The binder covers a surface of a bacterial enamine/imine deaminase made up of the N-terminal strand, the loop that follows it, and neighboring patches that include the C-terminal tail.

Target sequence: MKQLISTPHATDWGDIPHSQGVAVPGLVFVSGQLGVDLETGKPAQGIHAQTEAVLRQIQAILEAAGCGMADVVKTNCYLTDRGRDYAGFNEIYRKFFPDPSAYPARVTVEVSALAPGCCIEIDAIAVRKIKER

The starting design is a helical minibinder of 89 residues: GFSPRMRRNFTRQFRRLIANLDRIIAELAAEDEEGARIARELAKLKKEFRREFDKLMREGEGLSGEKVRKAAAEIYRKLNKVMADVIDN

In silico complex, binder last:
């Protein structure tokens, strides 16, 4: 049995066949988020604004699932230009994961393209406490 | 303001949550007597969530887009919590 997660505080992609998040007992999977401004529907300008938009949407989806950023155990990070953007991405990333004793596992790679105008995409896996009946 | 695009987006999100709840209800109803009892309770809550959402979509015409988004988020939060309690128990 799986739970689909939705929140109006993250992007709605219309008819595209995906969920913002999916939960099973003990785990929450957050779909890759893009640096889109919720009000305009357009990419935010630059790596700092896009990374912040991505991580705020991940946070909103996790909160809708009943957990938070501190529960994240893995992130996958995709940049279109790693040489240009790695430092700026990390600058914002450490604001959302500020505790060095609890950093999630992470991969950061360069990809040839993301959605038009987007320079960063991040997905996440978090734990959610299960309760025995 | 509360735009037609926002209304479409929130309605789509809500319908997907309800469809997932319907699937969970069907699975519980097929398990045993306890599952069937929980499924009946969830069916009652589903009707209440639909009424609350429909009311928000009607009354949202008089509210700012921010207020409608916040109110929709609260409805979704309750729905997500009910489903999380079923999945994690």

All structures and outcomes described here are computed predictions, and none has been measured in an experiment. The binder meets the target mainly through helices 1 and 3. Each mutant carries one or more swaps in the binder and is compared with the parent sequence, the best design up to that point.

R77K changes a helix 3 arginine that has no steady contact with the target. The swap is expected to make no real difference and is not kept. Lysine also stays free of the target, so one positive side chain seems to serve as well as the other.

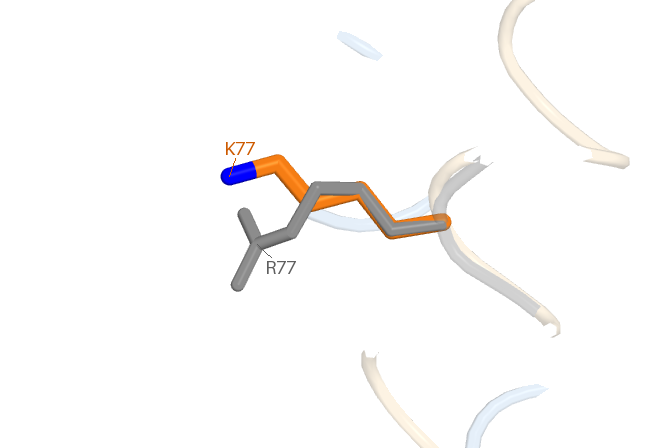
R77K, with the old side chain gray and the new one orange; target residues, blue in these close-ups, are too distant to appear here. Dashes in these pictures mark polar contacts in a single prediction; the text goes by what most predictions agree on, which may be fewer bonds.

R12P/E27Y/E34R/I87L alters all three helices. In the parent sequence, R12 forms a salt bridge with target D12 and lies against G14, E27 touches target M1, E34 has no steady partner, and I87 nestles among target M1, K2, V24 and P25. The combination is expected to hurt. The mutant cannot be placed reliably on the target. Proline removes a charge pair and may distort helix 1, although its effect is not isolated.

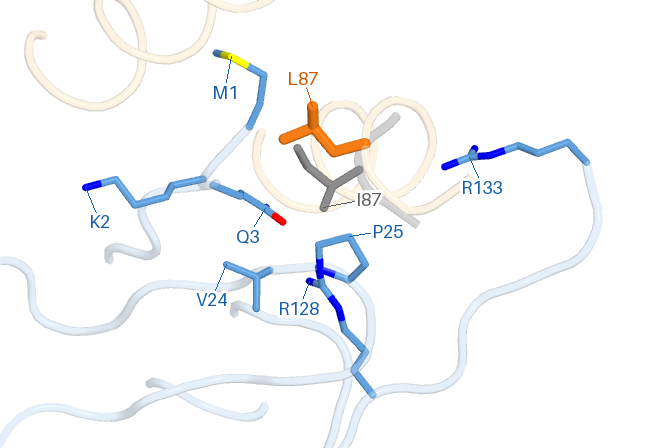
I87L near target M1, K2, V24 and P25.

In R5H/A73I/D88E, the original R5 hydrogen bonds to the backbone of target E39, and A73 rests on target P8 and H9. Binder D88 pairs with target R128, touches I130 and shares a backbone hydrogen bond with K131. These swaps are expected to hurt, and they leave the binding geometry uncertain. Isoleucine may crowd the target loop, but the other changes could contribute.

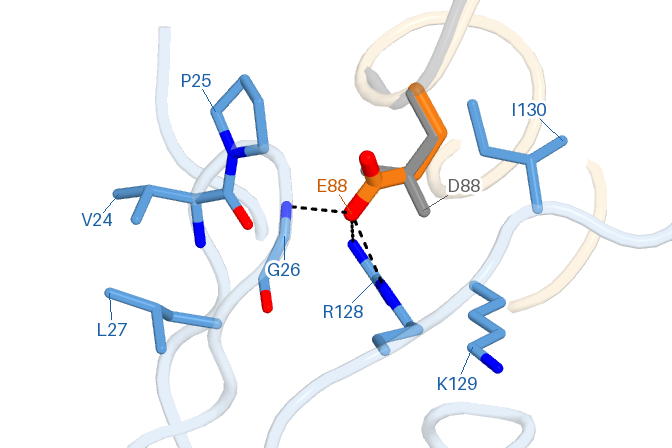
D88E near target P25, G26, R128 and I130.

R16N/L28W/E31W is confined to helix 1, where R16 hydrogen bonds to the backbone of target G14, L28 leans on target M1 and E31 only grazes it. The set is expected to hurt. No dependable complex emerges, so the shorter reach of asparagine and the bulk of the tryptophans remain possible explanations only.

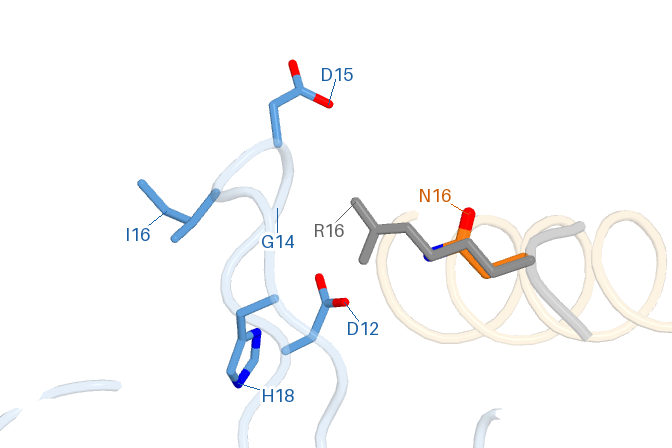
R16N beside target D12, G14, D15 and I16.

R12Y/L28E/A84L/N89R replaces the arginine paired with target D12 and the leucine on target M1. It also changes A84, which skims target Q3 and R128, and N89, which lies against target K131 and R133. Together the swaps are expected to hurt. Y12 retains contact with target G14 but has no salt bridge, and E28 hardly reaches M1. L84 meets target Q3 and A65, and the R89 backbone bonds to target R133. Elsewhere, binder N20 and N80 lose hydrogen bonds to the target backbone, and the polar losses probably outweigh the added packing.

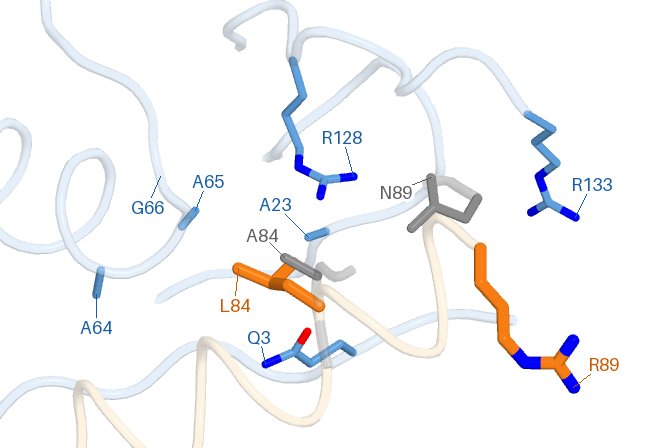
A84L and N89R with target Q3, A65, R128 and R133.

R12K acts alone on the arginine facing target D12 and G14, preserving its charge. This swap is expected to hurt, and the binder no longer settles into a clear position. Positive charge thus appears insufficient. The site probably favors arginine's longer reach and flat guanidinium group, which can both hydrogen bond to a carboxylate and lie against a glycine.

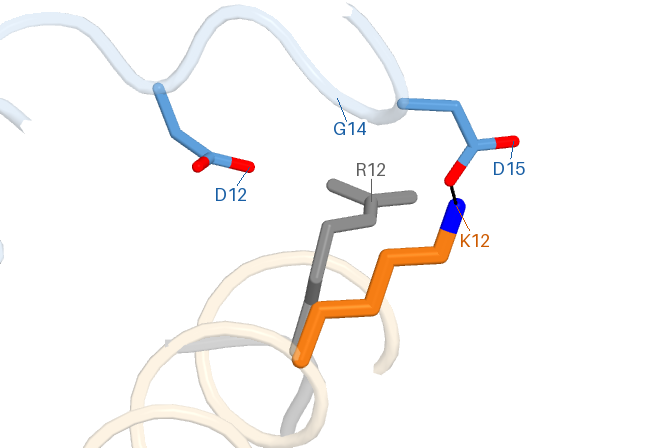
R12K beside target D12, G14 and D15.

A73R/Y76F/N80D/N89Q changes helix 3 and the binder's terminus. A73 and Y76 cover the target stretch from T7 to H9, and N89 touches the target's tail. N80 bonds through its backbone to target Q3 and through its side chain to the backbone of S6 and A64. This mutant is expected to hurt badly, and no trustworthy arrangement is found. Arginine may be too large at position 73, and aspartate cannot donate hydrogen bonds as asparagine does, but neither explanation is tested separately.

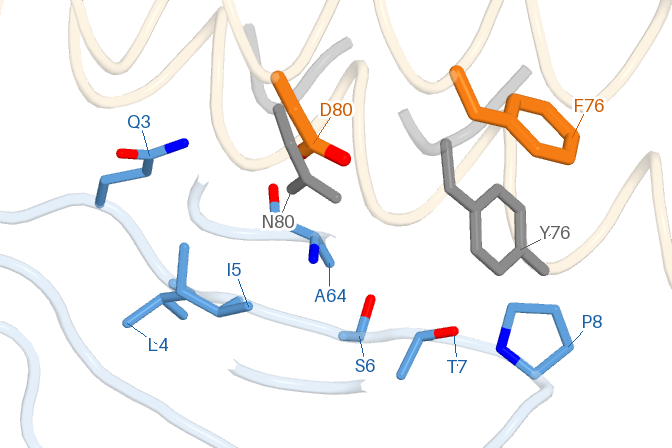
N80D and Y76F with target Q3, S6, T7, P8 and A64.

N20Y/R69I/D88M replaces polar residues across the interface. N20 hydrogen bonds to the backbone of target K2 and L4, R69 grips target P8 and H9 and pairs with E39, and D88 pairs with target R128. The swaps are expected to hurt severely. The modelled placement is unreliable, plausibly because the more hydrophobic replacements cannot reproduce those directional bonds.

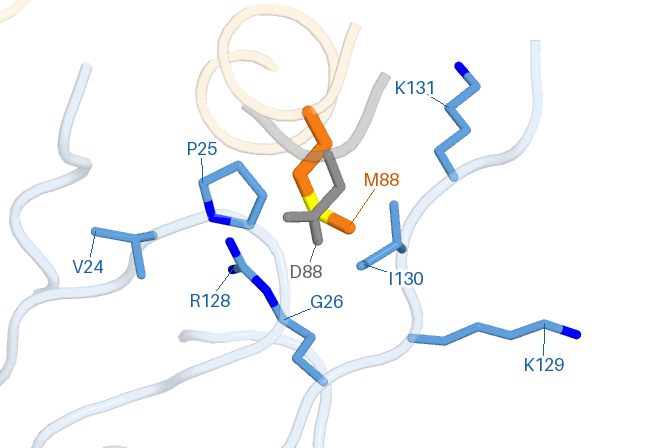
D88M near target P25, R128, I130 and K131.

E27S shortens a helix 1 side chain that rests against target M1. Little change is expected, and the parent sequence stands. Serine only brushes M1, which suggests that the glutamate's contact contributes little.

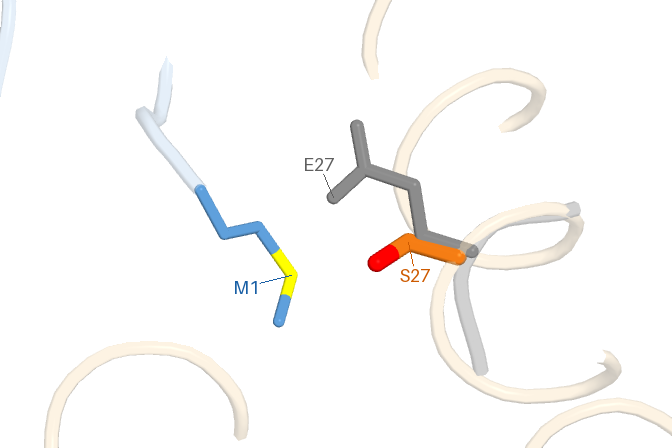
E27S beside target M1.

R77K/N80G/I87V combines swaps at the unengaged R77, at N80 with its bonds to target Q3, S6 and A64, and at I87 in the patch around target V24. The combination is expected to help and becomes the parent sequence. G80 keeps only the backbone bond to Q3, V87 holds target M1, V24 and P25 but not K2, and K77 remains free. Binder V86 now reaches target M1 and D88 bonds to the backbone of target G26, while R5 and R69 release target E39. Smaller side chains may let helix 3 seat more comfortably. Since R77K alone is neutral, the gain more likely involves position 80 or 87.

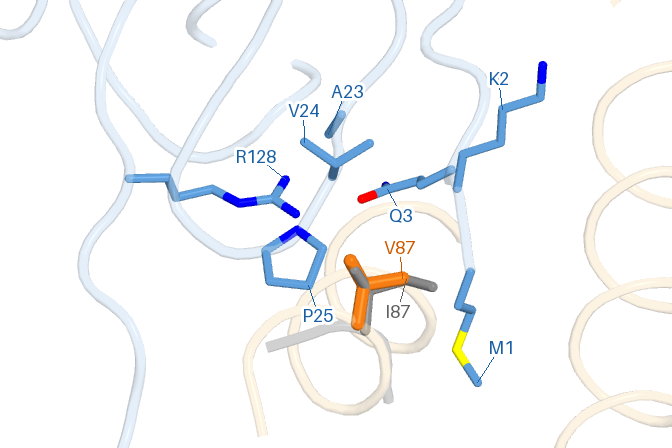
I87V among target M1, K2, V24 and P25.

S3T/I38N/K70D/K81A involves residues with little hold on the target: I38 grazes target R133, K70 grazes target H9, and S3 and K81 have no steady partners. These swaps are expected to help, and all four are carried forward. D70 hydrogen bonds to H9, the other new residues make no lasting contact, and binder Q13 gains a bond to the backbone of target T7. A carboxylate suits a histidine neighbor, making K70D a plausible contributor, though its share is not isolated.

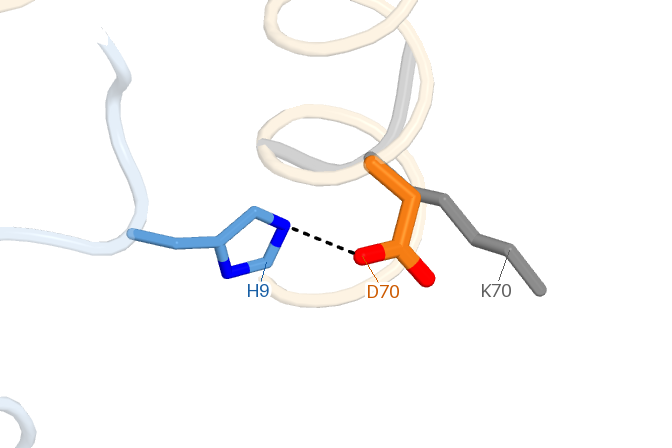
K70D beside target H9.

A73M lengthens the alanine that sits on target P8. It is expected to hurt, even though methionine touches both P8 and H9. The added contact does not explain the loss, but a larger side chain may keep helix 3 from lying close to the loop, in line with the earlier isoleucine and arginine mutants.

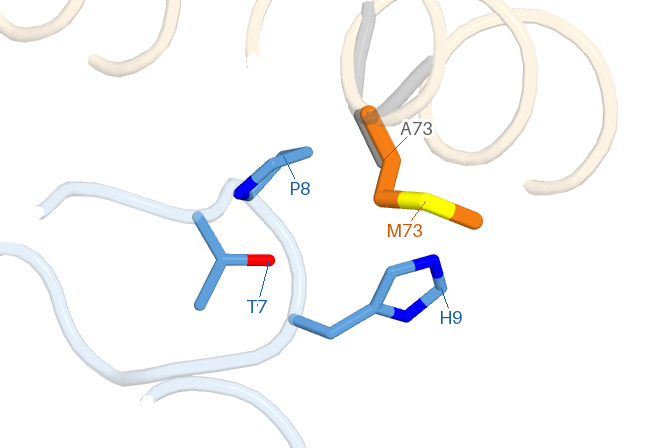
A73M with target T7, P8 and H9.

E34M changes a helix 2 residue with no stable target contact. The expected effect is negligible, and the swap is dropped. Methionine also stays off the target, and a new contact between binder N89 and target K131 brings no evident benefit.

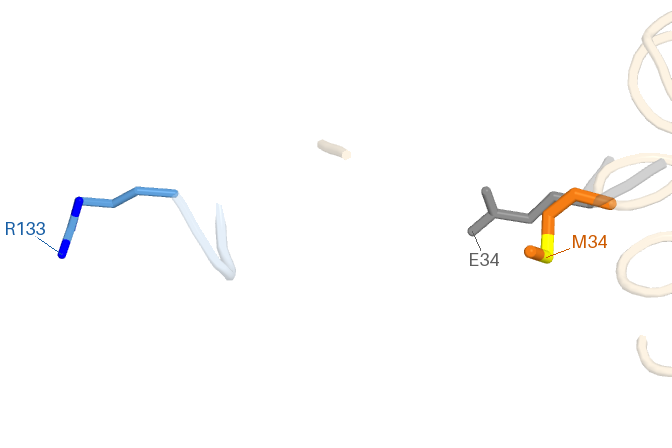
E34M with target R133.

I24T/L28F/R69K/A73L affects two regions. I24 and L28 lie against target M1, while R69 bonds to the backbone of target P8 and contacts P8 and H9, with A73 also on P8. The mutant is expected to hurt by a wide margin. T24 and F28 still touch M1, and K69 and L73 both meet P8 and H9. Lysine gains a salt bridge with target E39 but lacks the bond to P8, and binder Q13 loses its bond to target T7. Bulk at position 73 and weaker hydrogen bonding to the loop are likely contributors.

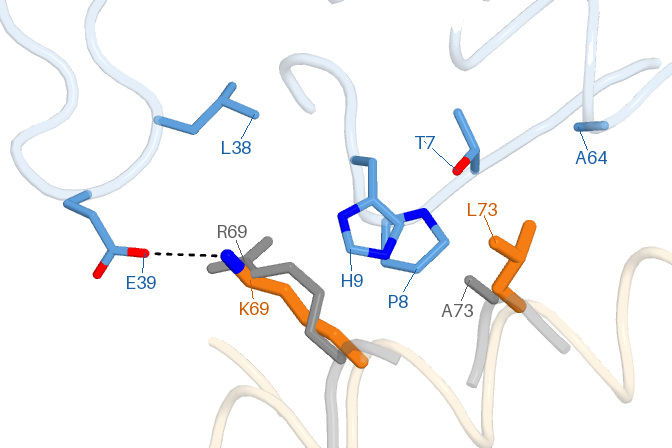
R69K and A73L with target T7, P8, H9 and E39.

V87I restores the starting residue where valine contacts target M1, V24 and P25. It is expected neither to help nor to hurt, so valine stays. Isoleucine regains target K2, and the patch apparently accepts either branched side chain. This points indirectly to N80G as the source of the earlier gain.

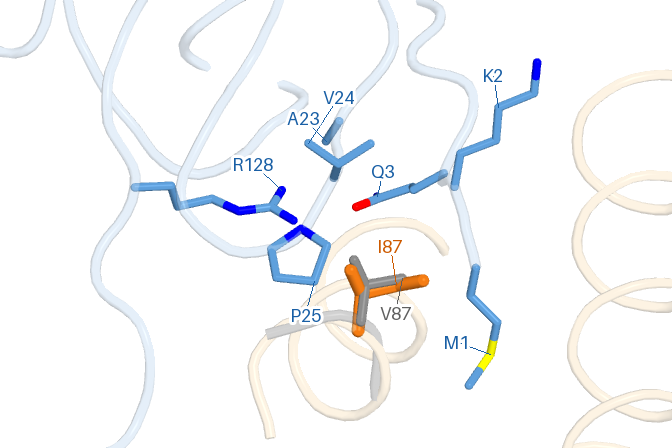
V87I among target M1, K2, V24 and P25.

D88E extends the acid that pairs with target R128 and bonds to the backbone of G26. No appreciable change is expected, and aspartate is retained. Glutamate preserves both interactions and adds contacts with target P25, I130 and K131. Charge may matter more than length here, and D88E now looks an unlikely cause of the R5H/A73I/D88E result.

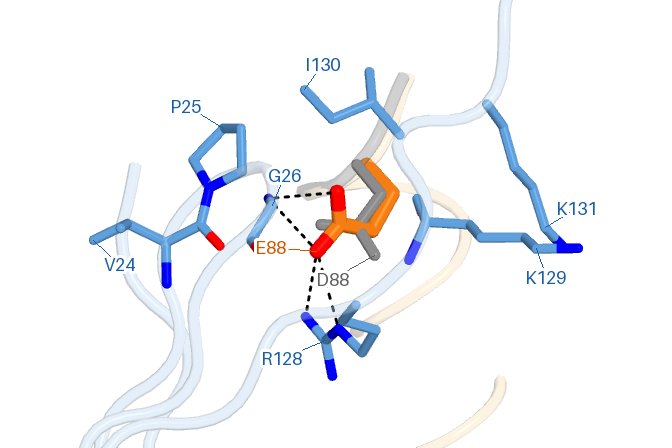
D88E with target P25, G26, R128, I130 and K131.

K77R reverses an earlier swap at a lysine that now lightly touches target E63 and A64. The reversal is expected to be neutral and is not adopted. Arginine merely skims E63, consistent with a position at the rim of the interface.

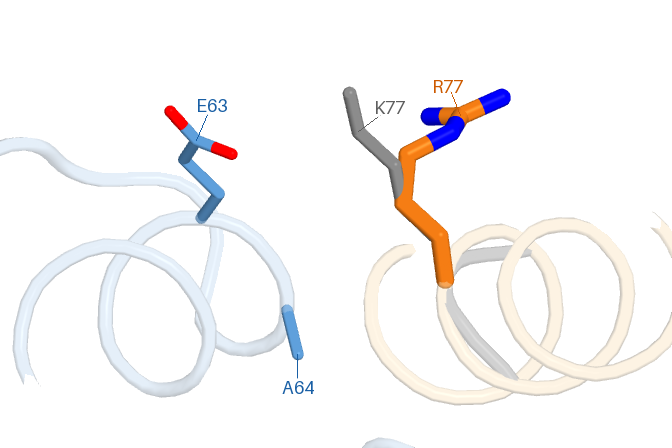
K77R near target E63 and A64.

K77L puts a hydrophobic residue in place of the same lysine at the edge of target E63 and A64. Predicted binding is about the same, and lysine remains. Leucine settles against A64, but neither this contact nor the positive charge seems important.

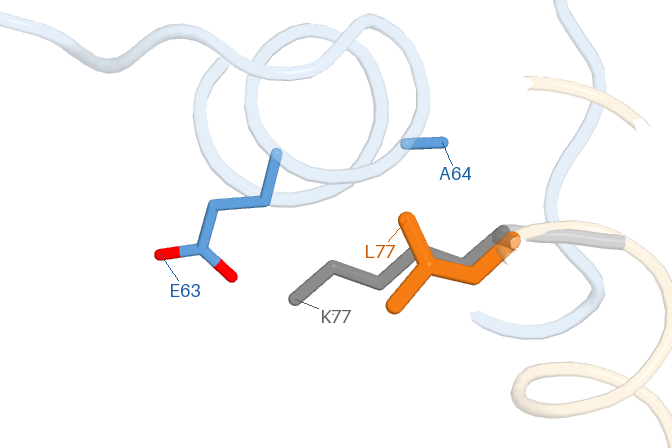
K77L near target E63 and A64.

Y76M replaces the aromatic ring lying over target T7 and P8. The swap is expected to help and joins the parent sequence. Methionine touches only P8, but helix 1 gains contacts: Q13 hydrogen bonds to target S6 and rests against D12, and R16 forms a salt bridge with target D12. A slimmer, more flexible side chain may allow the target loop to fit better against both helices.

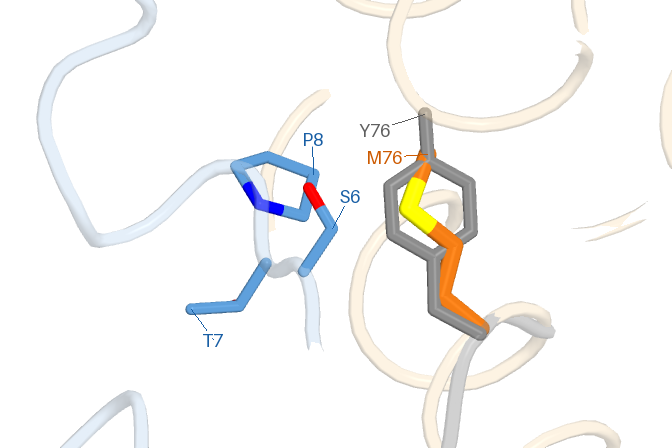
Y76M with target S6, T7 and P8.

The best design overall is S3T/I38N/K70D/Y76M/R77K/N80G/K81A/I87V, which has a confidently modelled interface and is predicted to bind far better than the starting design.

Final sequence: GFTPRMRRNFTRQFRRLIANLDRIIAELAAEDEEGARNARELAKLKKEFRREFDKLMREGEGLSGEKVRDAAAEIMKKLGAVMADVVDN

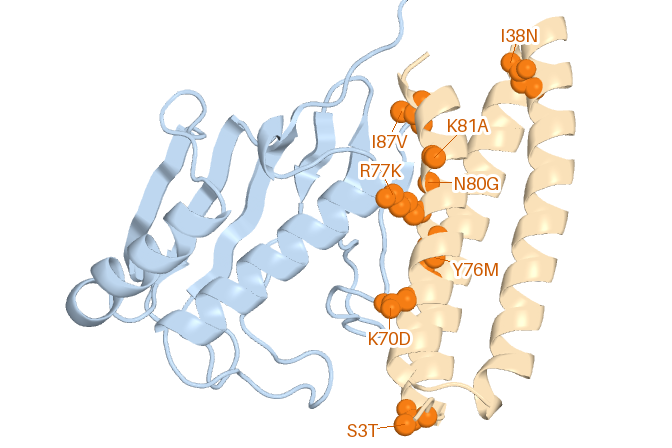
The whole final complex, with the target pale blue, the binder pale orange and the side chains that differ from the start as orange spheres.

The predictions favor a binder that hydrogen bonds to the target's N-terminal strand and loop. On helix 1, this means arginine at position 12 facing target D12, supported by R16 and Q13, and N20 bonding to the backbone of target K2 and L4. On helix 3, R69 and D70 engage target P8 and H9, and an acid at position 88 pairs with target R128. Support for R16, N20, R69 and D70 comes only from their contacts and from combined swaps.

Around these polar contacts, the predictions favor modest side chains: alanine at 73 and methionine at 76 over target P8, probably glycine at 80, and valine or isoleucine at 87 against target M1, V24 and P25. Binder I24 and L28 add hydrophobic cover for M1, while positions 27, 34 and 77 tolerate the single swaps tried. The changes to avoid are replacing R12, even with lysine, enlarging A73, and giving up hydrogen bonds to the target backbone in exchange for more packing.